# Nanobody variants against translationally-controlled tumor protein

The target was the translationally-controlled tumor protein homolog from Labeo rohita.

Target sequence: MIIYKDIITGDEMFSDIYKIKESENGMMIEVEGKMISRAEGEIDDALIGGNASAEVQDEGCESTTVSGVDIVLNHKLQETSYDKKSYTAYIKDYMKAVKAKLQEVAPDRVDPFMANAPAEVKKILGNIKNFQFFTGESMNPDGMIGLLDFREDGVTPYMLFFKDGLEIEKC

Starting nanobody, numbered sequentially along the chain: EVQLVESGGGVVQPGGSLRLSCAASGFTFGEYLMYWYRQAAGIERELIASISGSSPALYVKSVKGRFTISRDNSENTMYLQMNSLRAEDTGLYYCAKGRKDGEARLLPREKPVNYWGQGTLVTVSS

The two are predicted to dock like this:
Amino acid sequence: MIIYKDIITGDEMFSDIYKIKESENGMMIEVEGKMISRAEGEIDDALIGGNASAEVQDEGCESTTVSGVDIVLNHKLQETSYDKKSYTAYIKDYMKAVKAKLQEVAPDRVDPFMANAPAEVKKILGNIKNFQFFTGESMNPDGMIGLLDFREDGVTPYMLFFKDGLEIEKC
Amino acid sequence: EVQLVESGGGVVQPGGSLRLSCAASGFTFGEYLMYWYRQAAGIERELIASISGSSPALYVKSVKGRFTISRDNSENTMYLQMNSLRAEDTGLYYCAKGRKDGEARLLPREKPVNYWGQGTLVTVSS
């Protein structure tokens, strides 16, 4: 099982249990999910063999049902919000942080990332009102923001992540 | 020893405001991510806001625009200004200490937070 972690925070953002594809220029990873409902605290069976914590919660409460995108529920992503101004400020700092991390762990990715990321940022800003925004479990302000949108059918969710902001862990 | 002491909770009517404080000691406060969590009866604690040592902040969607997290590193104190309070904001509010700014999680499934205050109760009722 492959786990995709935020290179800045170490938060698990998603895994290889989803349909994953790269954008044409290789800058973005697109992760397709599905809308689900489950009992609060339930773990997706697909995650058990990967990296599920032995301390995944359980509780003595009466069962309640949670609904949402499986990617968000499975990896405990936290919804936040951005507008064009706030995302512009965030992404400038985020690109600097990714650059710094790449200089340590993947120096040959620095120039391609810095050359190509601005075009992706421009696309995101042009579509900013259509996205929902998610942090990793830790809600660290320095970490990546996953972008949620829906296919033209209005019901199939997908998320976008900067590929160079992720590192993989084989389990 | 890390200590986190919350204060400022109370009873308030819907639409009202409260300001919570968290006094911190036992660590270099300005170097760490800090959090506010809350817990309604019968529900797990939920993260509601975070603030880095250099003061960028994030909020869950349900409180953004109504709550403001801030910190005074010279006084080792974090604050939560809560405006436009609703009945569903009722709960026990916890200050929590995270990792140092710039440190990634090292262990699989390491929880974001391992130190909590005692909590301060906020009740929003007519």
């Amino acid at each position: 099982m492959i786990i995709y972690k935020d290179i800045i925070t170490g938060d698990e953002m998603f895994s290889d249990i989803y349909k994953i594809k790269e954008s044409e220029n290789g800058m973005m990873i697109e992760v397709e999910g599905k809308m689900i409902s489950r009992a609060e605290g339930e773990i997706d069976d697909a995650l058990i063999g990967g990296n599920a914590s032995a301390e995944v919660q359980d509780e003595g409460c009466e069962s309640t049902t949670v609904s949402g995108v499986d990617i968000v529920l499975n990896h405990k992503l936290q919804e936040t919000s951005y507008d064009k101004k706030s995302y512009t400020a965030y992404i400038k700092d985020y690109m600097k942080a990714v650059k710094a991390k790449l200089q340590e762990v993947a120096p040959d990715r620095v120039d391609p990332f810095m050359a190509n990321a601005p075009a992706e940022v421009k696309k995101i800003l042009g579509n900013i009102k259509n996205f929902q925004f998610f942090t990793g479990e830790s809600m660290n302000p320095d970490g990546m923001i996953g972008l949620l949108d829906f296919r033209e059918d209005g019901v199939t969710p997908y998320m976008l992540f900067f590929k160079d902001g992720l590192e993989i862990e084989k389990c | 020893e890390v200590q986190l002491v919350e204060s400022g909770g109370g009873v308030v009517q819907p639409g009202g405001s409260l300001r919570l404080s968290c006094a911190a000691s036992g660590f270099t406060f300005g170097e760490y991510l800090m959090y506010w969590y809350r817990q309604a009866a019968g529900i797990e604690r939920e993260l509601i806001a975070s603030i880095s040592g250099s003061s960028p902040a994030l909020y869950v969607k349900s409180v953004k625009g109504r709550f403001t997290i801030s910190r005074d590193n010279s006084e080792n104190t974090m604050y939560l200004q809560m405006n436009s309070l609703r009945a569903e904001d009722t709960g026990l509010y916890y200050c929590a200490k995270g990792r140092k700014d710039g440190e990634a999680r090292l262990l699989p499934r390491e929880k974001p937070v391992n130190y909590w205050g005692q909590g301060t109760l906020v009740t929003v009722s007519s």

All structures and binding effects described here came from computation, and none was measured.

## 1. R109H

In the binder's CDR3, Arg109 formed a salt bridge with target Glu12 but also lay near the positive charge of target Lys76. In silico, R109H left affinity about the same, and the starting design remained the incumbent. The histidine found no lasting partner. Losing an attraction and a repulsion together may have evened out.

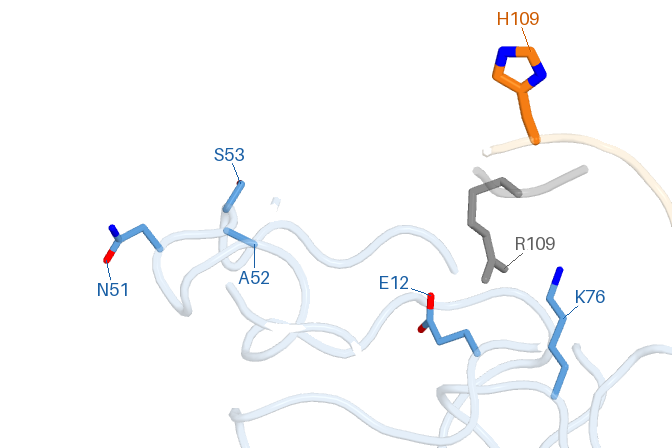
R109H near target Glu12 and Lys76, with the old side chain gray, the new one orange and target residues blue. Each close-up shows one of several predicted models, with close polar atoms joined by dashes; the text counts only contacts that most of the models share.

## 2. A104K

This mutation replaced CDR3 Ala104, which rested against target Thr9. Modelled in complex with the target, the variant seemed a stronger binder, and it became the incumbent.

Lys104 lay along target Ile7, Thr9 and Gly10, hydrogen-bonded to the Ile7 backbone and paired with target Glu167, while binder Arg105 lost contact with target Asp11. A side chain larger than alanine plausibly fitted this loop better, although one comparison could not show which contacts mattered.

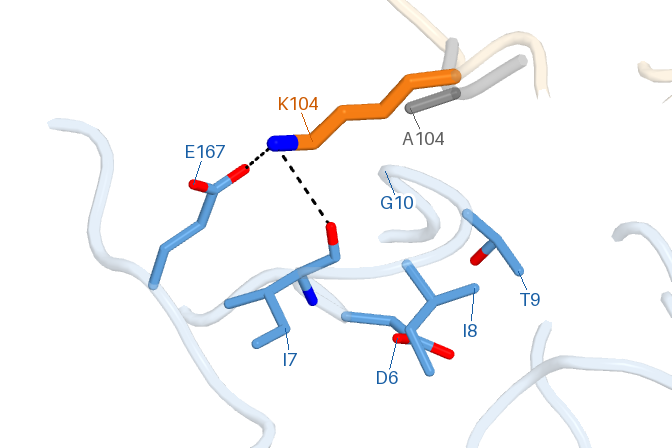
A104K beside target Ile7, Thr9, Gly10 and Glu167.

## 3. Y35N

Tyr35 in CDR1 leaned on target Ser138 and hydrogen-bonded to its backbone. If Y35N was introduced, binding was predicted to weaken, so the tyrosine stayed.

Asn35 only grazed Ser138, and binder Pro112 lost its packing against target Glu137 and Ser138. Asparagine can form hydrogen bonds too, but it was probably too short to span this gap.

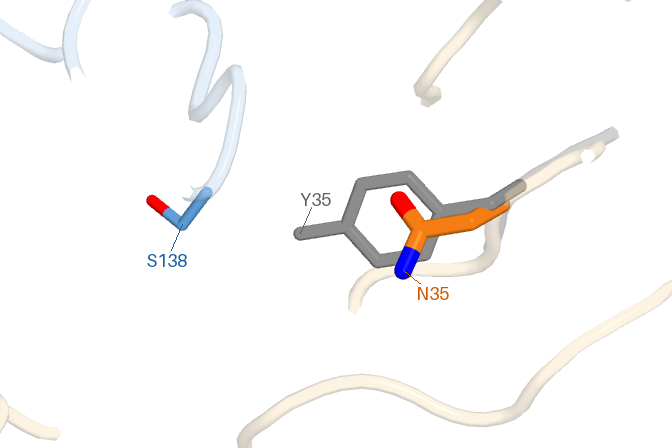
Y35N beside target Ser138.

## 4. P56K

Pro56 in CDR2 made only glancing contact with target Pro141. According to the predictions, P56K appeared to boost binding, and it joined A104K in the incumbent.

Lys56 settled against Pro141 and formed salt bridges with target Asp93, in a helix, and Asp142, in a loop. A long, positive side chain likely suited this acidic patch, to which proline had offered no charge.

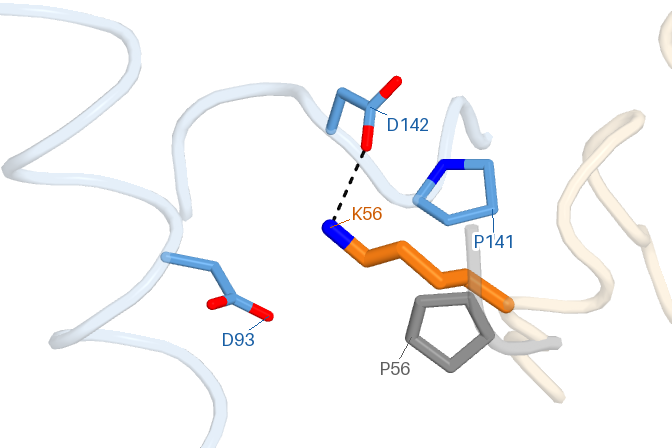
P56K with target Asp93, Pro141 and Asp142.

## 5. R99W

Arg99 in CDR3 merely brushed target Ser138. When R99W was evaluated, the candidate was predicted to bind more loosely than the incumbent and was set aside.

Trp99 made no stable contact with the target. Further along CDR3, Lys104 lost its hydrogen bond to target Ile7, and Arg105 lost its backbone pairing with target Thr9 and its packing on Gly10. The bulky ring may have shifted the binder's loop, disturbing contacts that position 99 did not make itself.

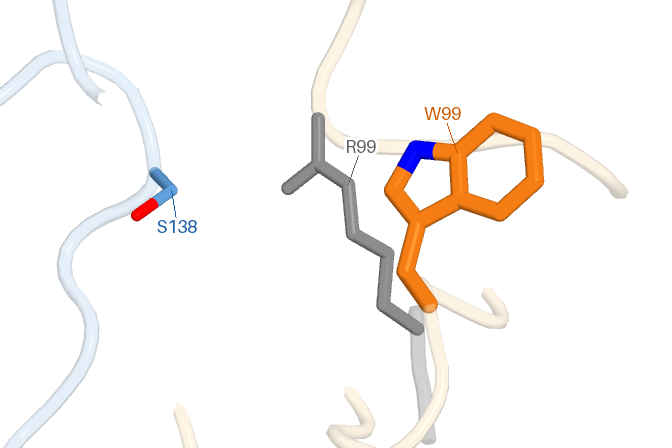
R99W shown with target Ser138.

## 6. K104P

The incumbent's Lys104 touched target Ile7, Thr9 and Gly10, with a hydrogen bond to the Ile7 backbone and a salt bridge to Glu167. In silico, K104P did not appreciably alter affinity, and lysine was retained.

Pro104 touched only Thr9, suggesting that the lysine's polar contacts were dispensable. New contacts elsewhere, including binder Ser52 against target Pro141, may also have compensated.

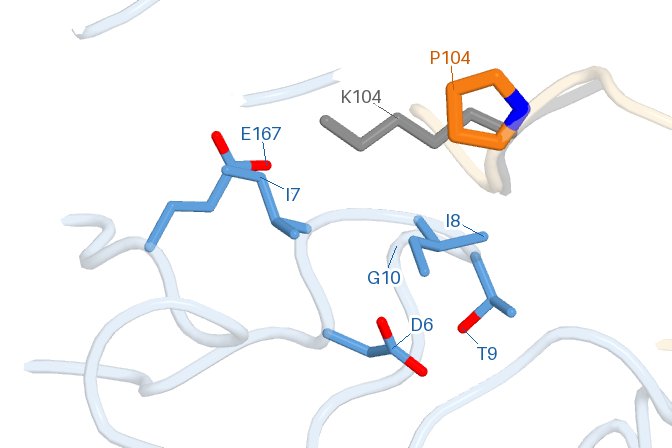
K104P near target Ile7, Thr9, Gly10 and Glu167.

## 7. K56N

Binder Lys56 bridged target Asp93 and Asp142 while resting on Pro141. The modelled K56N variant seemed a slightly weaker binder, so the incumbent stood.

Asn56 kept the Pro141 contact but neither salt bridge. The small penalty suggested that charge helped here, though packing may have supplied part of the lysine's benefit.

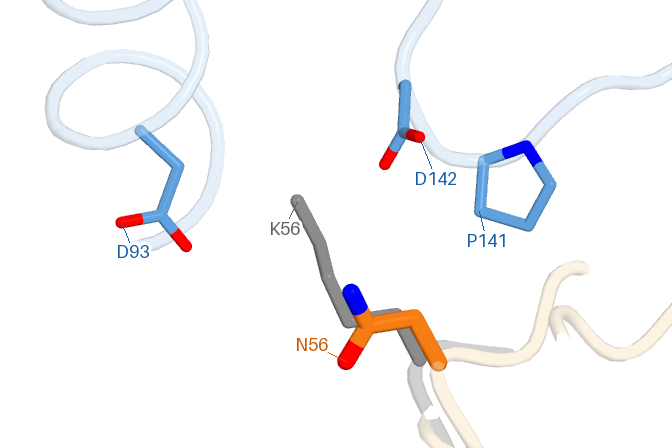
K56N with target Asp93, Pro141 and Asp142.

## 8. K104T

This candidate put threonine in place of binder Lys104, which reached from the target's Thr9 loop to Glu167. With K104T introduced, binding was expected to stay about the same, and the incumbent was unchanged.

Thr104 sat against Thr9 and hydrogen-bonded to target Lys101 and the backbone of target Ile8. These bonds may have substituted for the lysine's, or packing at Thr9 may have sufficed.

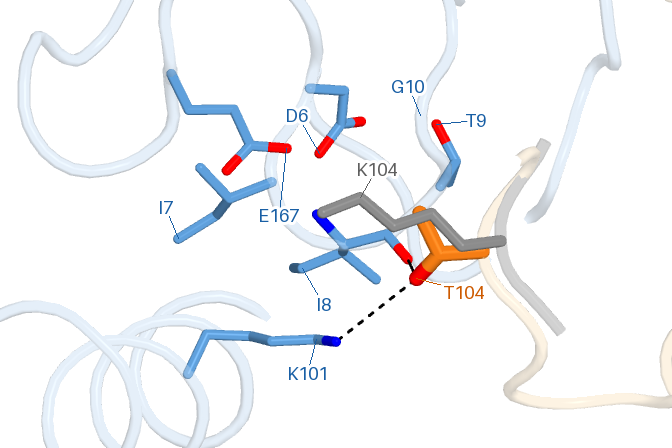
K104T among target Ile8, Thr9, Lys101 and Glu167.

## 9. L58W

Leu58 in CDR2 nestled against target Met139 and Pro141. By the calculations, L58W appeared to compromise binding, and leucine was kept.

Trp58 retained both partners, hydrogen-bonded to target Tyr82 and also reached target Tyr90, Thr135, Asn140, Gly143 and Ile145. However, binder Lys104 and Arg105 both came off target Gly10, and Arg105 lost its salt bridge to target Glu137. Accommodating the large ring may have displaced the binder, trading CDR3's fit for extra local contact.

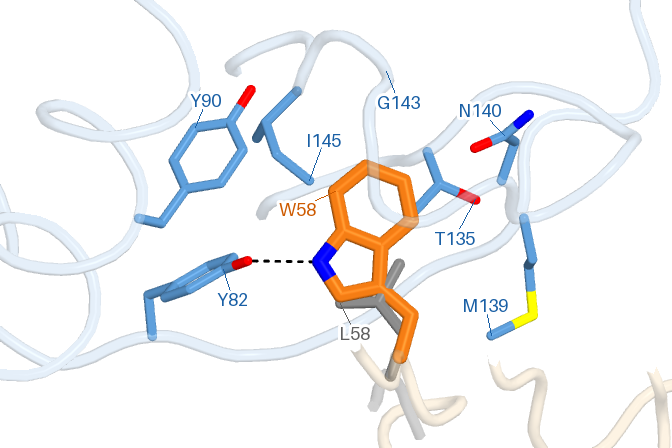
L58W among target Tyr82, Tyr90, Thr135, Met139 and Ile145.

## 10. K104H

Here histidine replaced binder Lys104, the partner of target Ile7, Thr9, Gly10 and Glu167. The resulting candidate was predicted to bind about as tightly as the incumbent, which stayed in place.

His104 lay on Thr9 and Gly10 and hydrogen-bonded to Glu167 and to the backbones of target Asp6 and Gly10. The loop apparently accepted different hydrogen-bond patterns without preferring one.

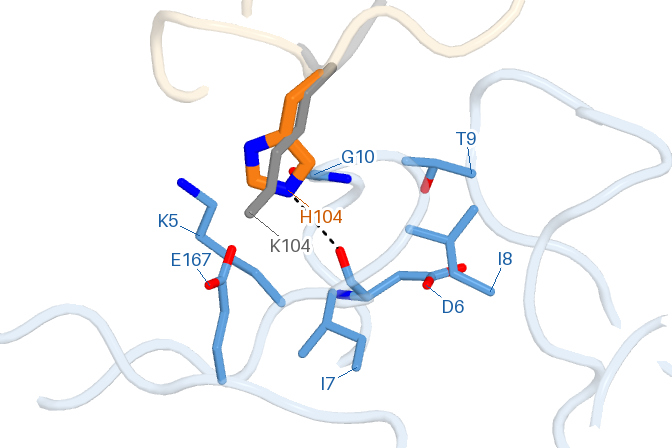
K104H beside target Asp6, Thr9, Gly10 and Glu167.

## 11. K104V

Valine brought a branched, nonpolar side chain to where binder Lys104 had engaged the target's Thr9 loop and Glu167. In silico, K104V left affinity essentially unaltered, and lysine again remained.

Val104 contacted only Thr9, while binder Arg109 regained a salt bridge to target Glu12. With proline, threonine, histidine and valine all matching lysine, the earlier gain seemed more likely to reflect bulk than charge, though alanine was not retested alongside Lys56.

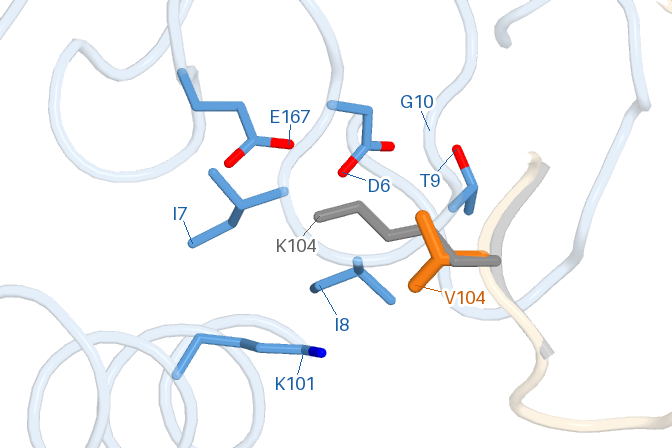
K104V near target Ile7, Thr9, Gly10 and Glu167.

## 12. P112I

Pro112 in CDR3 rested on target Glu137 and Ser138. If P112I was introduced, binding was predicted to improve, and the mutation was carried forward with A104K and P56K.

Ile112 touched the same residues, so its partners alone did not explain the gain. It may have fitted them more snugly, or freed the backbone from proline's constraint. Elsewhere, binder Lys61 gained contact with target Thr80, and binder Lys111 no longer sat near the like-charged target Lys76.

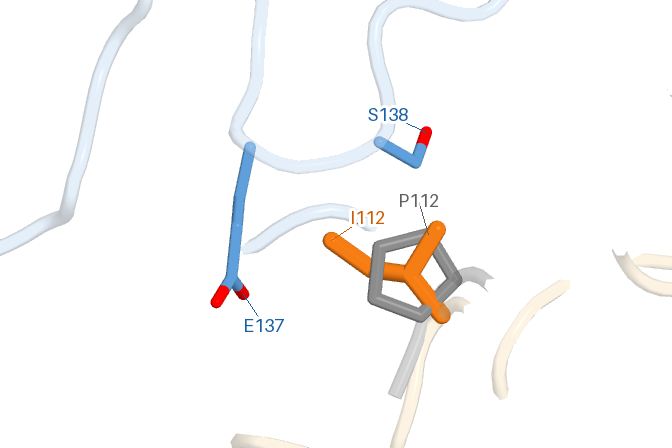
P112I beside target Glu137 and Ser138.

## 13. L106R

Leu106 in CDR3 hydrogen-bonded through its backbone to target Lys5. According to the predictions, L106R appeared neutral, and it was not adopted. Arg106 made the same bond, and a contact made by the main chain probably depended little on the side chain.

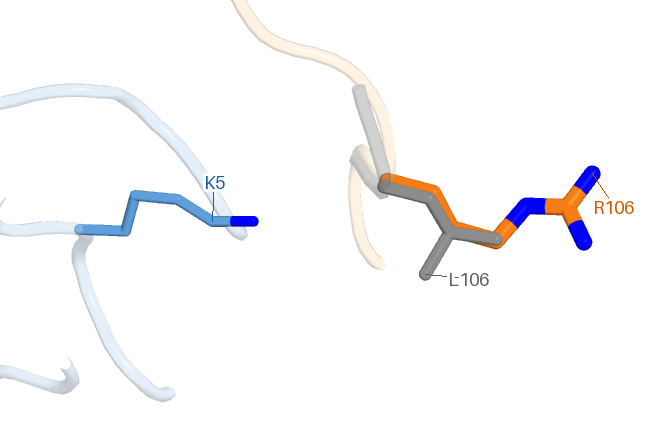
L106R beside target Lys5.

## 14. R109Q

In the incumbent, Arg109 lay near target Lys76 without any salt bridge to offset the repulsion. On evaluation, the R109Q candidate was computed to bind about as tightly, so arginine stayed.

Gln109 had no persistent target contact. Together with the histidine result, this suggested that position 109 contributed little and that its repulsion was mild.

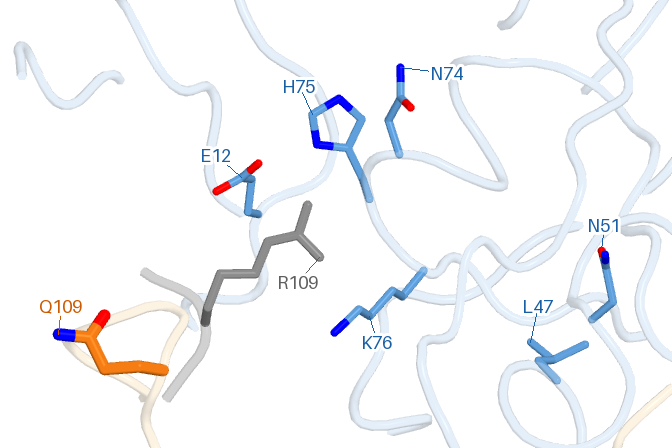
R109Q shown with target Glu12 and Lys76.

## The resulting design

The best design carried P56K, A104K and P112I, and was predicted to bind far better than the starting nanobody, with a confidently modelled interface.

Final sequence: EVQLVESGGGVVQPGGSLRLSCAASGFTFGEYLMYWYRQAAGIERELIASISGSSKALYVKSVKGRFTISRDNSENTMYLQMNSLRAEDTGLYYCAKGRKDGEKRLLPREKIVNYWGQGTLVTVSS

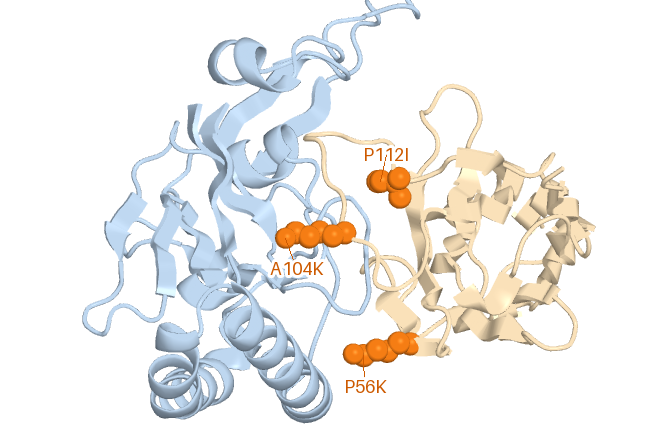
The whole final complex, with the target pale blue, the binder pale orange and the side chains changed by P56K, A104K and P112I as orange spheres.

## What this target wanted from a binder

The predictions favored a close fit around the target loop from Glu137 to Asp142. On the binder, that meant lysine at 56 to meet target Asp93 and Asp142, tyrosine at 35 to reach the backbone of target Ser138, and isoleucine over proline at 112. Leucine suited position 58, where it joined binder Leu47, Ser50 and Val60 around target Met139.

At the target's Thr9 loop, the predictions favored something larger than alanine at binder position 104, whether charged, polar or nonpolar. Binder Arg105 paired with the Thr9 backbone and bridged target Asp11 and Glu137, while binder Tyr59, Lys61 and Lys64 held target Glu79 to Ser81. These residues were never varied, so their importance was inferred from contacts alone.

Binder positions 106 and 109 tolerated the replacements tried. The changes to avoid, by these predictions, were shortening Tyr35, removing the charge at 56 (a slight cost), and placing tryptophan at 58 or 99, where its bulk seemed to unsettle CDR3's contacts with the target.